An isoleucine on a loop of this protein-tyrosine-phosphatase from Actinomycetota offers a greasy foothold in a site otherwise rich in arginines, serines and glycines. A minibinder faces it with two helices.

Target: MVGRGVAAPRLLFICTGNATRSVIAEAIVRRERPEWPVYSAGTRAIPGLPSSRRTLAALASVDVSALGHRSRTLNAEHLSDADLVIAFERDHVSYIRARFPEASAYTTTLPRLLRDDSWPLPNLAFDQIHDLPEVDDPAGGDVGDFIECARGIAYDLATLLPRLDGWAPRAE

Starting binder: DEEEEEEEELEELRAILRFIIKFLRESDWDEKSLKYIKKYLNYAVDTFDHFNDAKKFIKKLFKEAEKNKDSSELIKAIEEYLRK

Predicted starting complex, target first:
């Protein structure tokens, strides 16, 4: 089982609405590392909403499901329980740094974690927000845009998850 | 059952509309606010297919959101809809 001898990392995926990008990422990690505590929330999410039909199609295109997902609004407890907070846009990171500055050290965007020089992870608060790469929000697009978003996240996570297998999360 | 699913969709639409009112009362009217509102109205159109009257109302809200420079008429329209 994953995590024996090294504690499984606690991952929190954050987008704006907890409707698409963070849901897809959470679902992929649950499939690929079922023993890892993985969660998602949104910086300005309306709580309790189910996934849209386009999000469900996108999930299916990468062979995962989130049928029971209900959107959650980000709070301080979510952040304190996470070893790594993985967002998708500069605005998500900016929001978290401004309102929850203690989380700045372990908050970044997904594509930032893919850089060859990312590991071992530094204090992420030192990154300039304007340099952070992003994953575009597919909202307002067609189902093909949602599917492409899901495939991109799956591709990125295929690179990221092996880096996290031996990673020692925060002791707290 | 289909009737139970339709009731859930209507309640979820109402929840979205209540949060939009709360958001509009707490935020300045600007392009970020408009983008946020449009994001949830698009979600509703994508998700809730069963109520043609709700879709017509959402399209009216899109038009009002783009036309107005303050949120008061949008809030009134939503409040009137929720009273039904």
């Amino acid at each position: 089982m994953v995590g024996r001898g090294v504690a499984a990392p606690r991952l929190l995926f954050i987008c704006t609405g907890n409707a698409t990008r963070s849901v897809i990422a959470e679902a992929i990690v649950r499939r690929e590392r079922p023993e890892w505590p993985v969660y998602s929330a949104g910086t300005r999410a309306i709580p309790g909403l189910p996934s849209s039909r386009r999000t469900l199609a996108a999930l299916a295109s990468v062979d995962v499901s989130a049928l029971g997902h209900r959107s959650r609004t980000l709070n301080a407890e979510h952040l304190s329980d996470a070893d790594l907070v993985i967002a998708f846009e500069r605005d998500h990171v900016s929001y978290i740094r401004a309102r929850f500055p203690e989380a700045s050290a372990y908050t970044t965007t997904l594509p930032r974690l893919l850089r060859d020089d990312s590991w071992p992870l530094p204090n992420l608060a030192f990154d300039q927000i304007h340099d952070l790469p992003e994953v575009d929000d597919p909202a307002g697009g067609d189902v093909g845009d949602f599917i492409e978003c899901a495939r991109g996240i799956a591709y990125d996570l295929a690179t990221l998850l092996p880096r996290l297998d031996g990673w020692a999360p925060r002791a707290e | 059952d289909e009737e139970e699913e339709e009731e859930e969709e209507l309640e979820e639409l109402r929840a979205i509309l209540r949060f939009i009112i709360k958001f509009l009362r707490e935020s300045d009217w600007d392009e970020k606010s408009l983008k946020y509102i449009k994001k949830y109205l698009n979600y509703a159109v994508d998700t809730f297919d069963h109520f043609n009257d709700a879709k017509k109302f959402i399209k009216k809200l899109f038009k009002e959101a783009e036309k107005n420079k303050d949120s008061s008429e949008l809030i009134k329209a939503i409040e009137e809809y929720l009273r039904k």

Every structure and binding effect described here is predicted by computation, not measured.

At the start, the binder's first helix lays I16 and F19 against the target's I46. Its second helix runs along the target's loop from R44 to S52. Each trial makes one or two swaps in the current lead, initially the starting binder.

## Trial 1: F23Y and D46S

Binder F23 grazes target R44, while binder D46 hydrogen-bonds to target S52 and forms a salt bridge with R54. Together, the swaps are predicted to be deleterious. No reliable binding mode emerges. Losing the charge pair is a plausible cause, but the tyrosine may contribute.

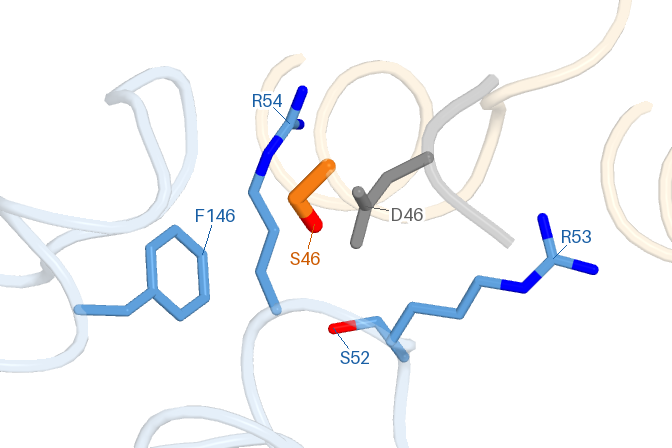
D46S near target S52, R53 and R54, with the old side chain gray, the new one orange and target residues blue. These views use one predicted model apiece and draw its polar contacts as dashes; only those that persist from model to model count as bonds in the text.

## Trial 2: Y43D

Binder Y43 rests on target L49 and S52 and hydrogen-bonds to the P50 backbone. With aspartate, predicted affinity decreases, and the binder's placement becomes uncertain. A short, charged side chain probably cannot replace the ring against leucine.

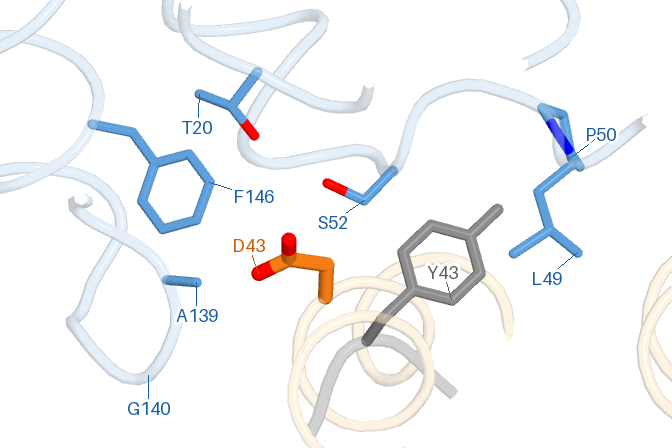
Y43D near target L49, P50 and S52.

## Trial 3: Y36W

Binder Y36 lies against target R44 and hydrogen-bonds to its backbone. The swap is computed to be strongly favorable, giving a new lead. Tryptophan keeps both interactions and also reaches target I46, which binder I16 stops touching. The larger ring likely covers more nonpolar surface while still donating a hydrogen bond.

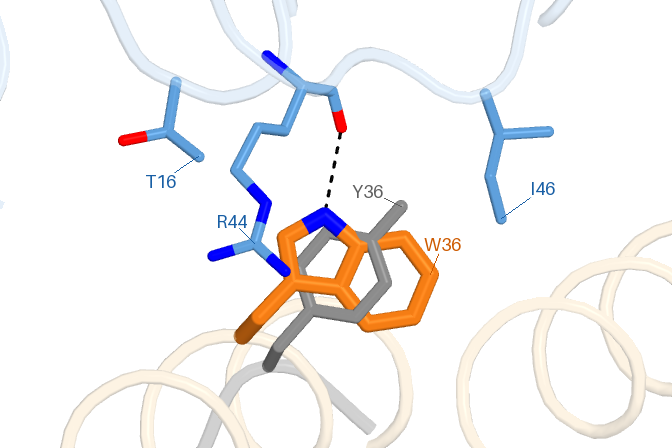
Y36W near target T16, R44 and I46.

## Trial 4: F19L and D46F

Binder F19 covers target I46 and P47, and binder D46 engages target S52, R53 and R54. Predicted affinity falls sharply, and the complex cannot be modelled with confidence. Either the lost ring at 19 or the lost charge at 46 could be responsible.

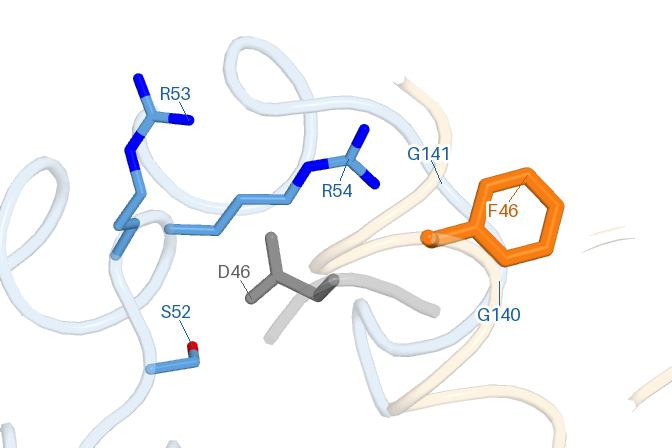
D46F near target S52, R53 and R54.

## Trial 5: A15H and K39M

Binder A15 has no steady partner. Binder K39 touches target T16 and pairs with D137, but also sits near the positive R21. The pair is predicted to be beneficial and joins the current lead. H15 hydrogen-bonds to the target's P47 backbone, and M39 nestles against target T16 and G17. The new bond, relief of charge repulsion, or both may outweigh the lost salt bridge.

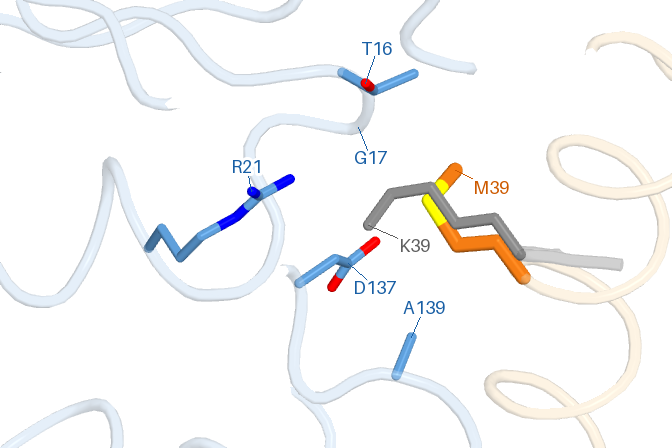
K39M near target T16, G17, R21 and D137.

## Trial 6: S27W and D46Y

Binder S27, in a loop, makes no lasting contact, whereas binder D46 bonds with target S52, R53 and R54. This combination is computed to be highly unfavorable. No dependable complex results. Tyrosine cannot reproduce the salt bridge, though the bulky tryptophan may also interfere.

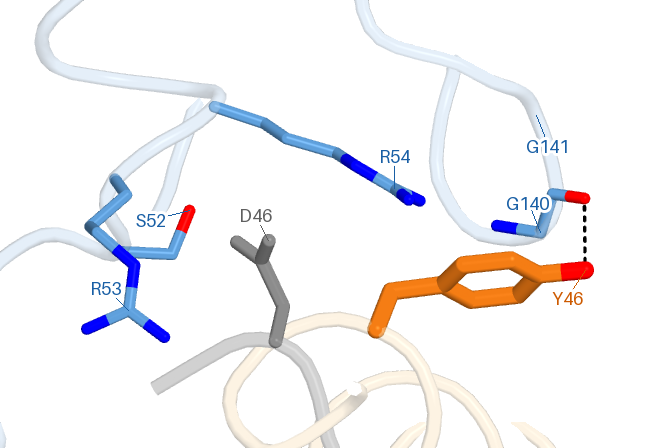
D46Y near target S52, R53 and R54.

## Trial 7: N42T

Binder N42 leans on target G140. The swap is predicted to be neutral and is not kept. Threonine finds no steady partner, and binder K35 loses its salt bridge to target E89, suggesting that neither contact matters much here.

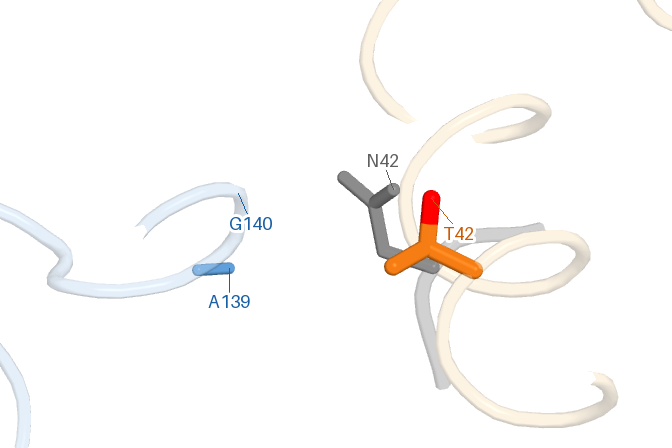
N42T near target A139 and G140.

## Trial 8: Y43D

This swap returns in a lead that now carries H15, W36 and M39, with binder Y43 still on target L49, P50 and S52. Predicted affinity drops steeply. The binding mode is again unresolved, so gains elsewhere apparently cannot cover for the tyrosine.

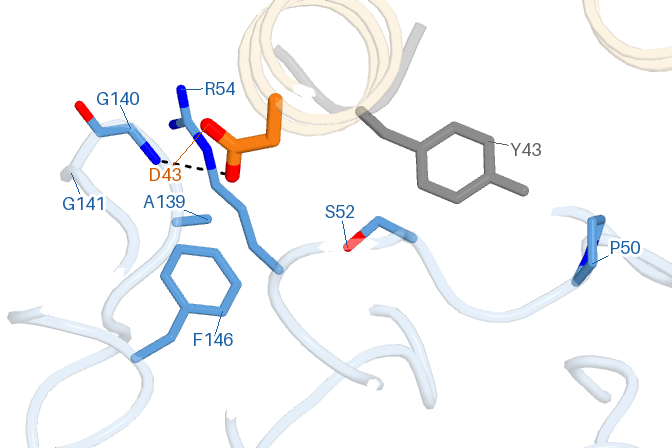
Y43D near target P50, S52 and R54.

## Trial 9: Y43L and V45I

Binder Y43 spans target L49 to S52, while binder V45 has no stable target contact. The swaps are predicted to be deleterious. L43 touches target A19 instead, binder I45 remains unengaged, and binder Y40 leaves target L49. Leucine probably lacks the reach of tyrosine, and it has no hydroxyl to bond with.

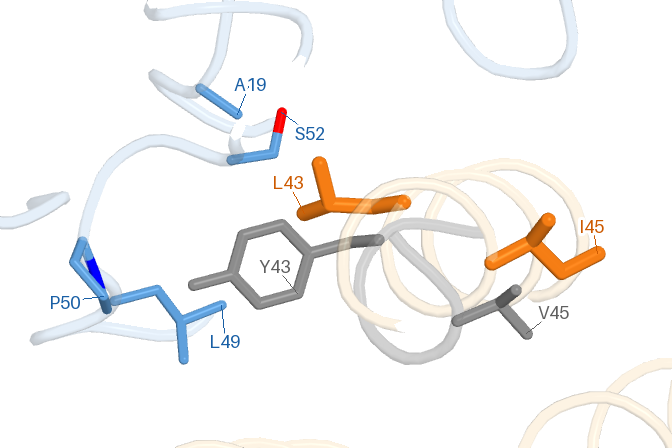
Y43L and V45I, with target A19, L49, P50 and S52.

## Trial 10: Y40L

Binder Y40 lies across target I46 and L49 and hydrogen-bonds to the I46 backbone. Leucine is computed to be very unfavorable. It retains only the nonpolar contact with I46. Because this swap comes alone, it suggests that the site needs tyrosine's broad ring, its hydroxyl, or both.

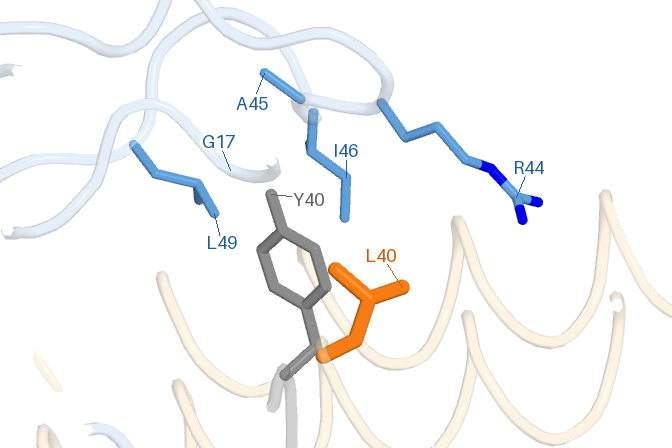
Y40L near target I46 and L49.

## Trial 11: F23W and D46Q

Binder F23 sits against target R44, and binder D46 holds target S52, R53 and R54. A large decrease in affinity is predicted. W23 moves to target I46, while binder W36 loses that contact and its bond to the target's R44 backbone. Q46 turns to target G140. Competition between the tryptophans and loss of the charge pair are both plausible causes.

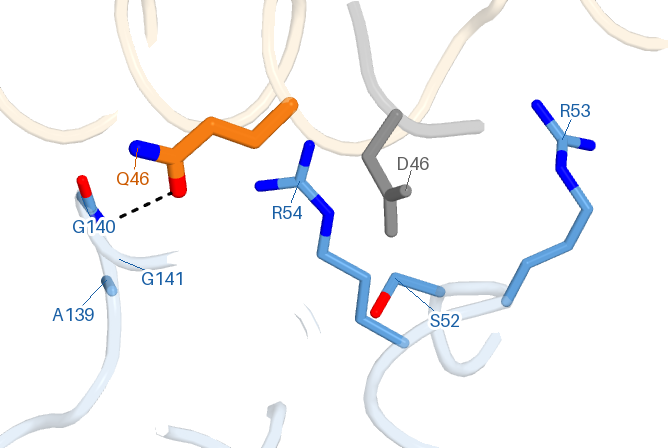
D46Q near target S52, R54 and G140.

## Trial 12: S27N and Y43L

Binder S27 has no regular partner, and binder Y43 contacts target L49, P50 and S52. The result is computed to be unfavorable. N27 brushes target R44, which binder F23 no longer covers, and L43 keeps only target S52. The missing tyrosine contacts are a likely cost, though the swaps cannot be separated.

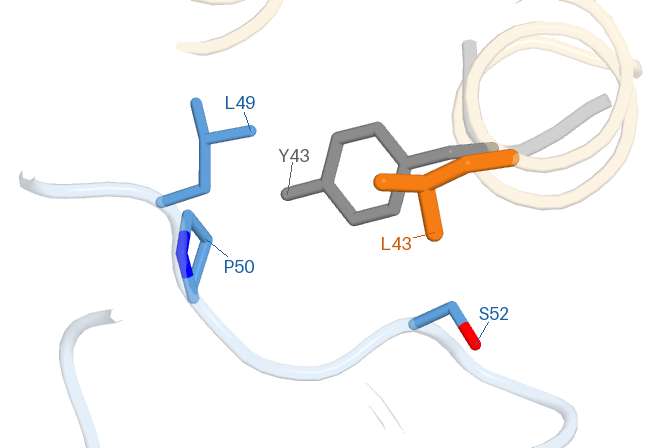
Y43L near target L49, P50 and S52.

## Trial 13: Y43N

Asparagine replaces the binder ring that rests on target L49 and bonds to the P50 backbone. Predicted affinity decreases greatly, and no trustworthy placement is found. Since asparagine is uncharged, aspartate's charge is probably not the whole problem here: size and nonpolar surface seem to count.

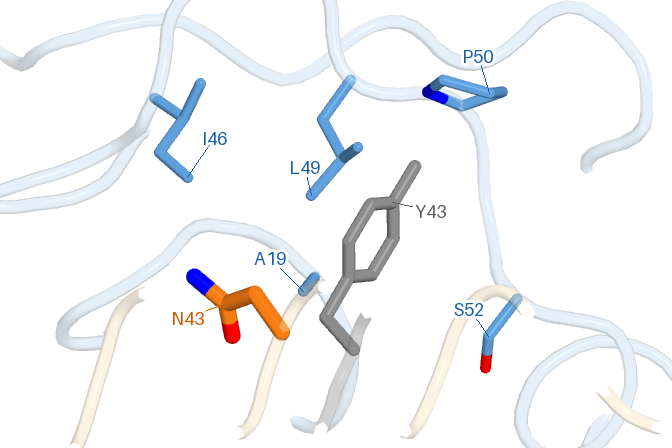
Y43N near target L49, P50 and S52.

## Trial 14: N42D and Y43L

Binder N42 touches target G140, and its neighbor Y43 lies along target L49 to S52. These swaps are predicted to be deleterious. D42 only skims target R54 and G140, and L43 hardly reaches target A19. Every design with L43 scores below its lead, which points toward the leucine without isolating it.

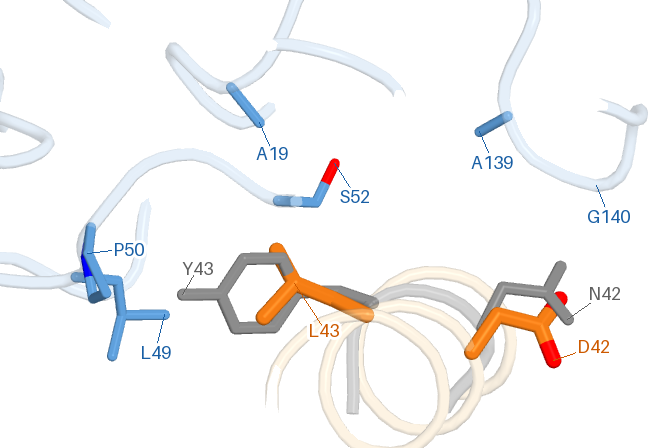
N42D and Y43L, with target A19, L49, P50, S52 and G140.

## Trial 15: N42D and T47F

Binder N42 meets target G140, while binder T47 has only glancing contact with target S52 and R53. Predicted affinity increases, and both swaps enter the current lead. D42 now forms a salt bridge with target R54, touches A139 and hydrogen-bonds to the G140 backbone. F47 spreads over target P50, S51 and S52. Either swap may drive the gain, and the contrast with trial 14 suggests that D42 depends on its neighbors for positioning.

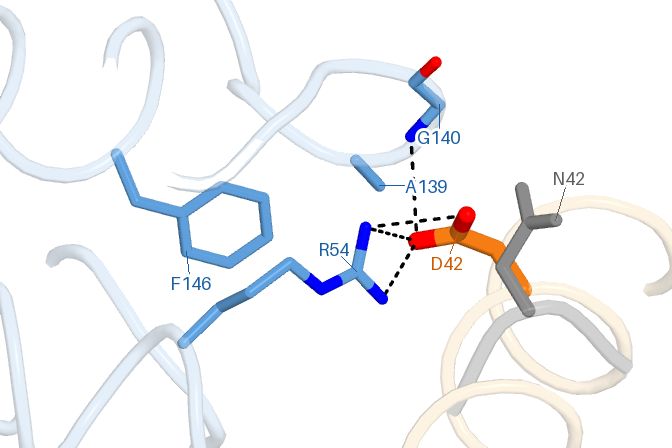
N42D near target R54, A139 and G140.

## Trial 16: K32R and D42S

Binder K32 pairs with target D91, and binder D42 links target R54 to A139 and G140. The change is computed to be strongly unfavorable. The binder shifts: R32 has no steady partner, S42 just grazes target G140, and W36 loses target I46 and its bond to the R44 backbone. The lost salt bridges may have held the helix in register.

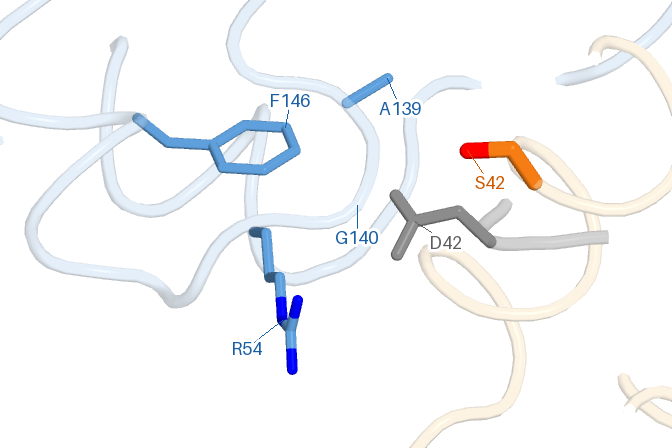
D42S near target R54, A139 and G140.

## Trial 17: S33V

Binder S33 makes no persistent target contact. Predicted affinity is essentially unchanged, so the current lead stays. Valine is just as unengaged, as expected away from the interface.

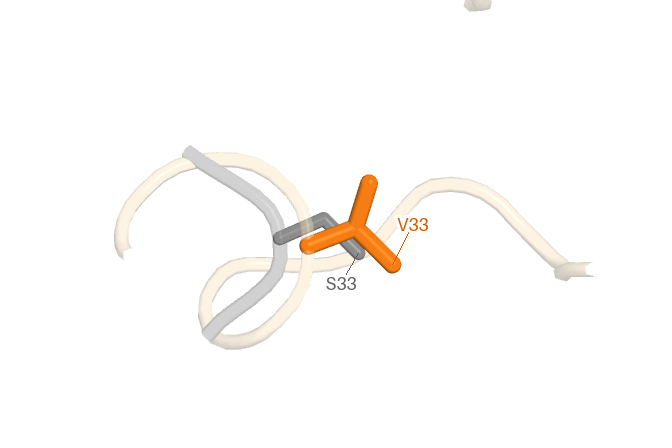
S33V, with no target residue close enough to be drawn.

## What this target wants from a binder

The best design is that of trial 15, carrying A15H, Y36W, K39M, N42D and T47F. It has a confidently modelled interface and much higher predicted affinity than the start.

Final binder: DEEEEEEEELEELRHILRFIIKFLRESDWDEKSLKWIKMYLDYAVDFFDHFNDAKKFIKKLFKEAEKNKDSSELIKAIEEYLRK

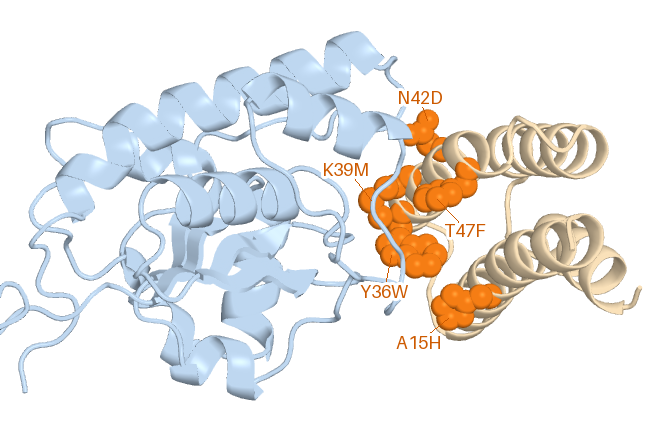
The final complex, with the target pale blue, the binder pale orange and side chains that differ from the start as orange spheres.

The predictions favor aromatic side chains that cover the target's loop while hydrogen-bonding to its backbone. The clearest cases are binder W36 at target R44 and I46, Y40 at I46 and L49, and Y43 at L49, P50 and S52. Binder F19, F23 and F47 extend this cover, though none is tested alone.

Evidence from paired swaps also favors aspartates at binder positions 42 and 46, facing target R54. It supports histidine at 15 for the target's P47 backbone and uncharged methionine at 39 beside target T16 and G17. Binder K32 and K35 supply salt bridges at the edge, to target D91 and E89.

The predictions argue against leucine at binder position 40 and against smaller side chains, especially polar ones, at 43. They also discourage giving up the acid at 46, since every design that does so fares worse.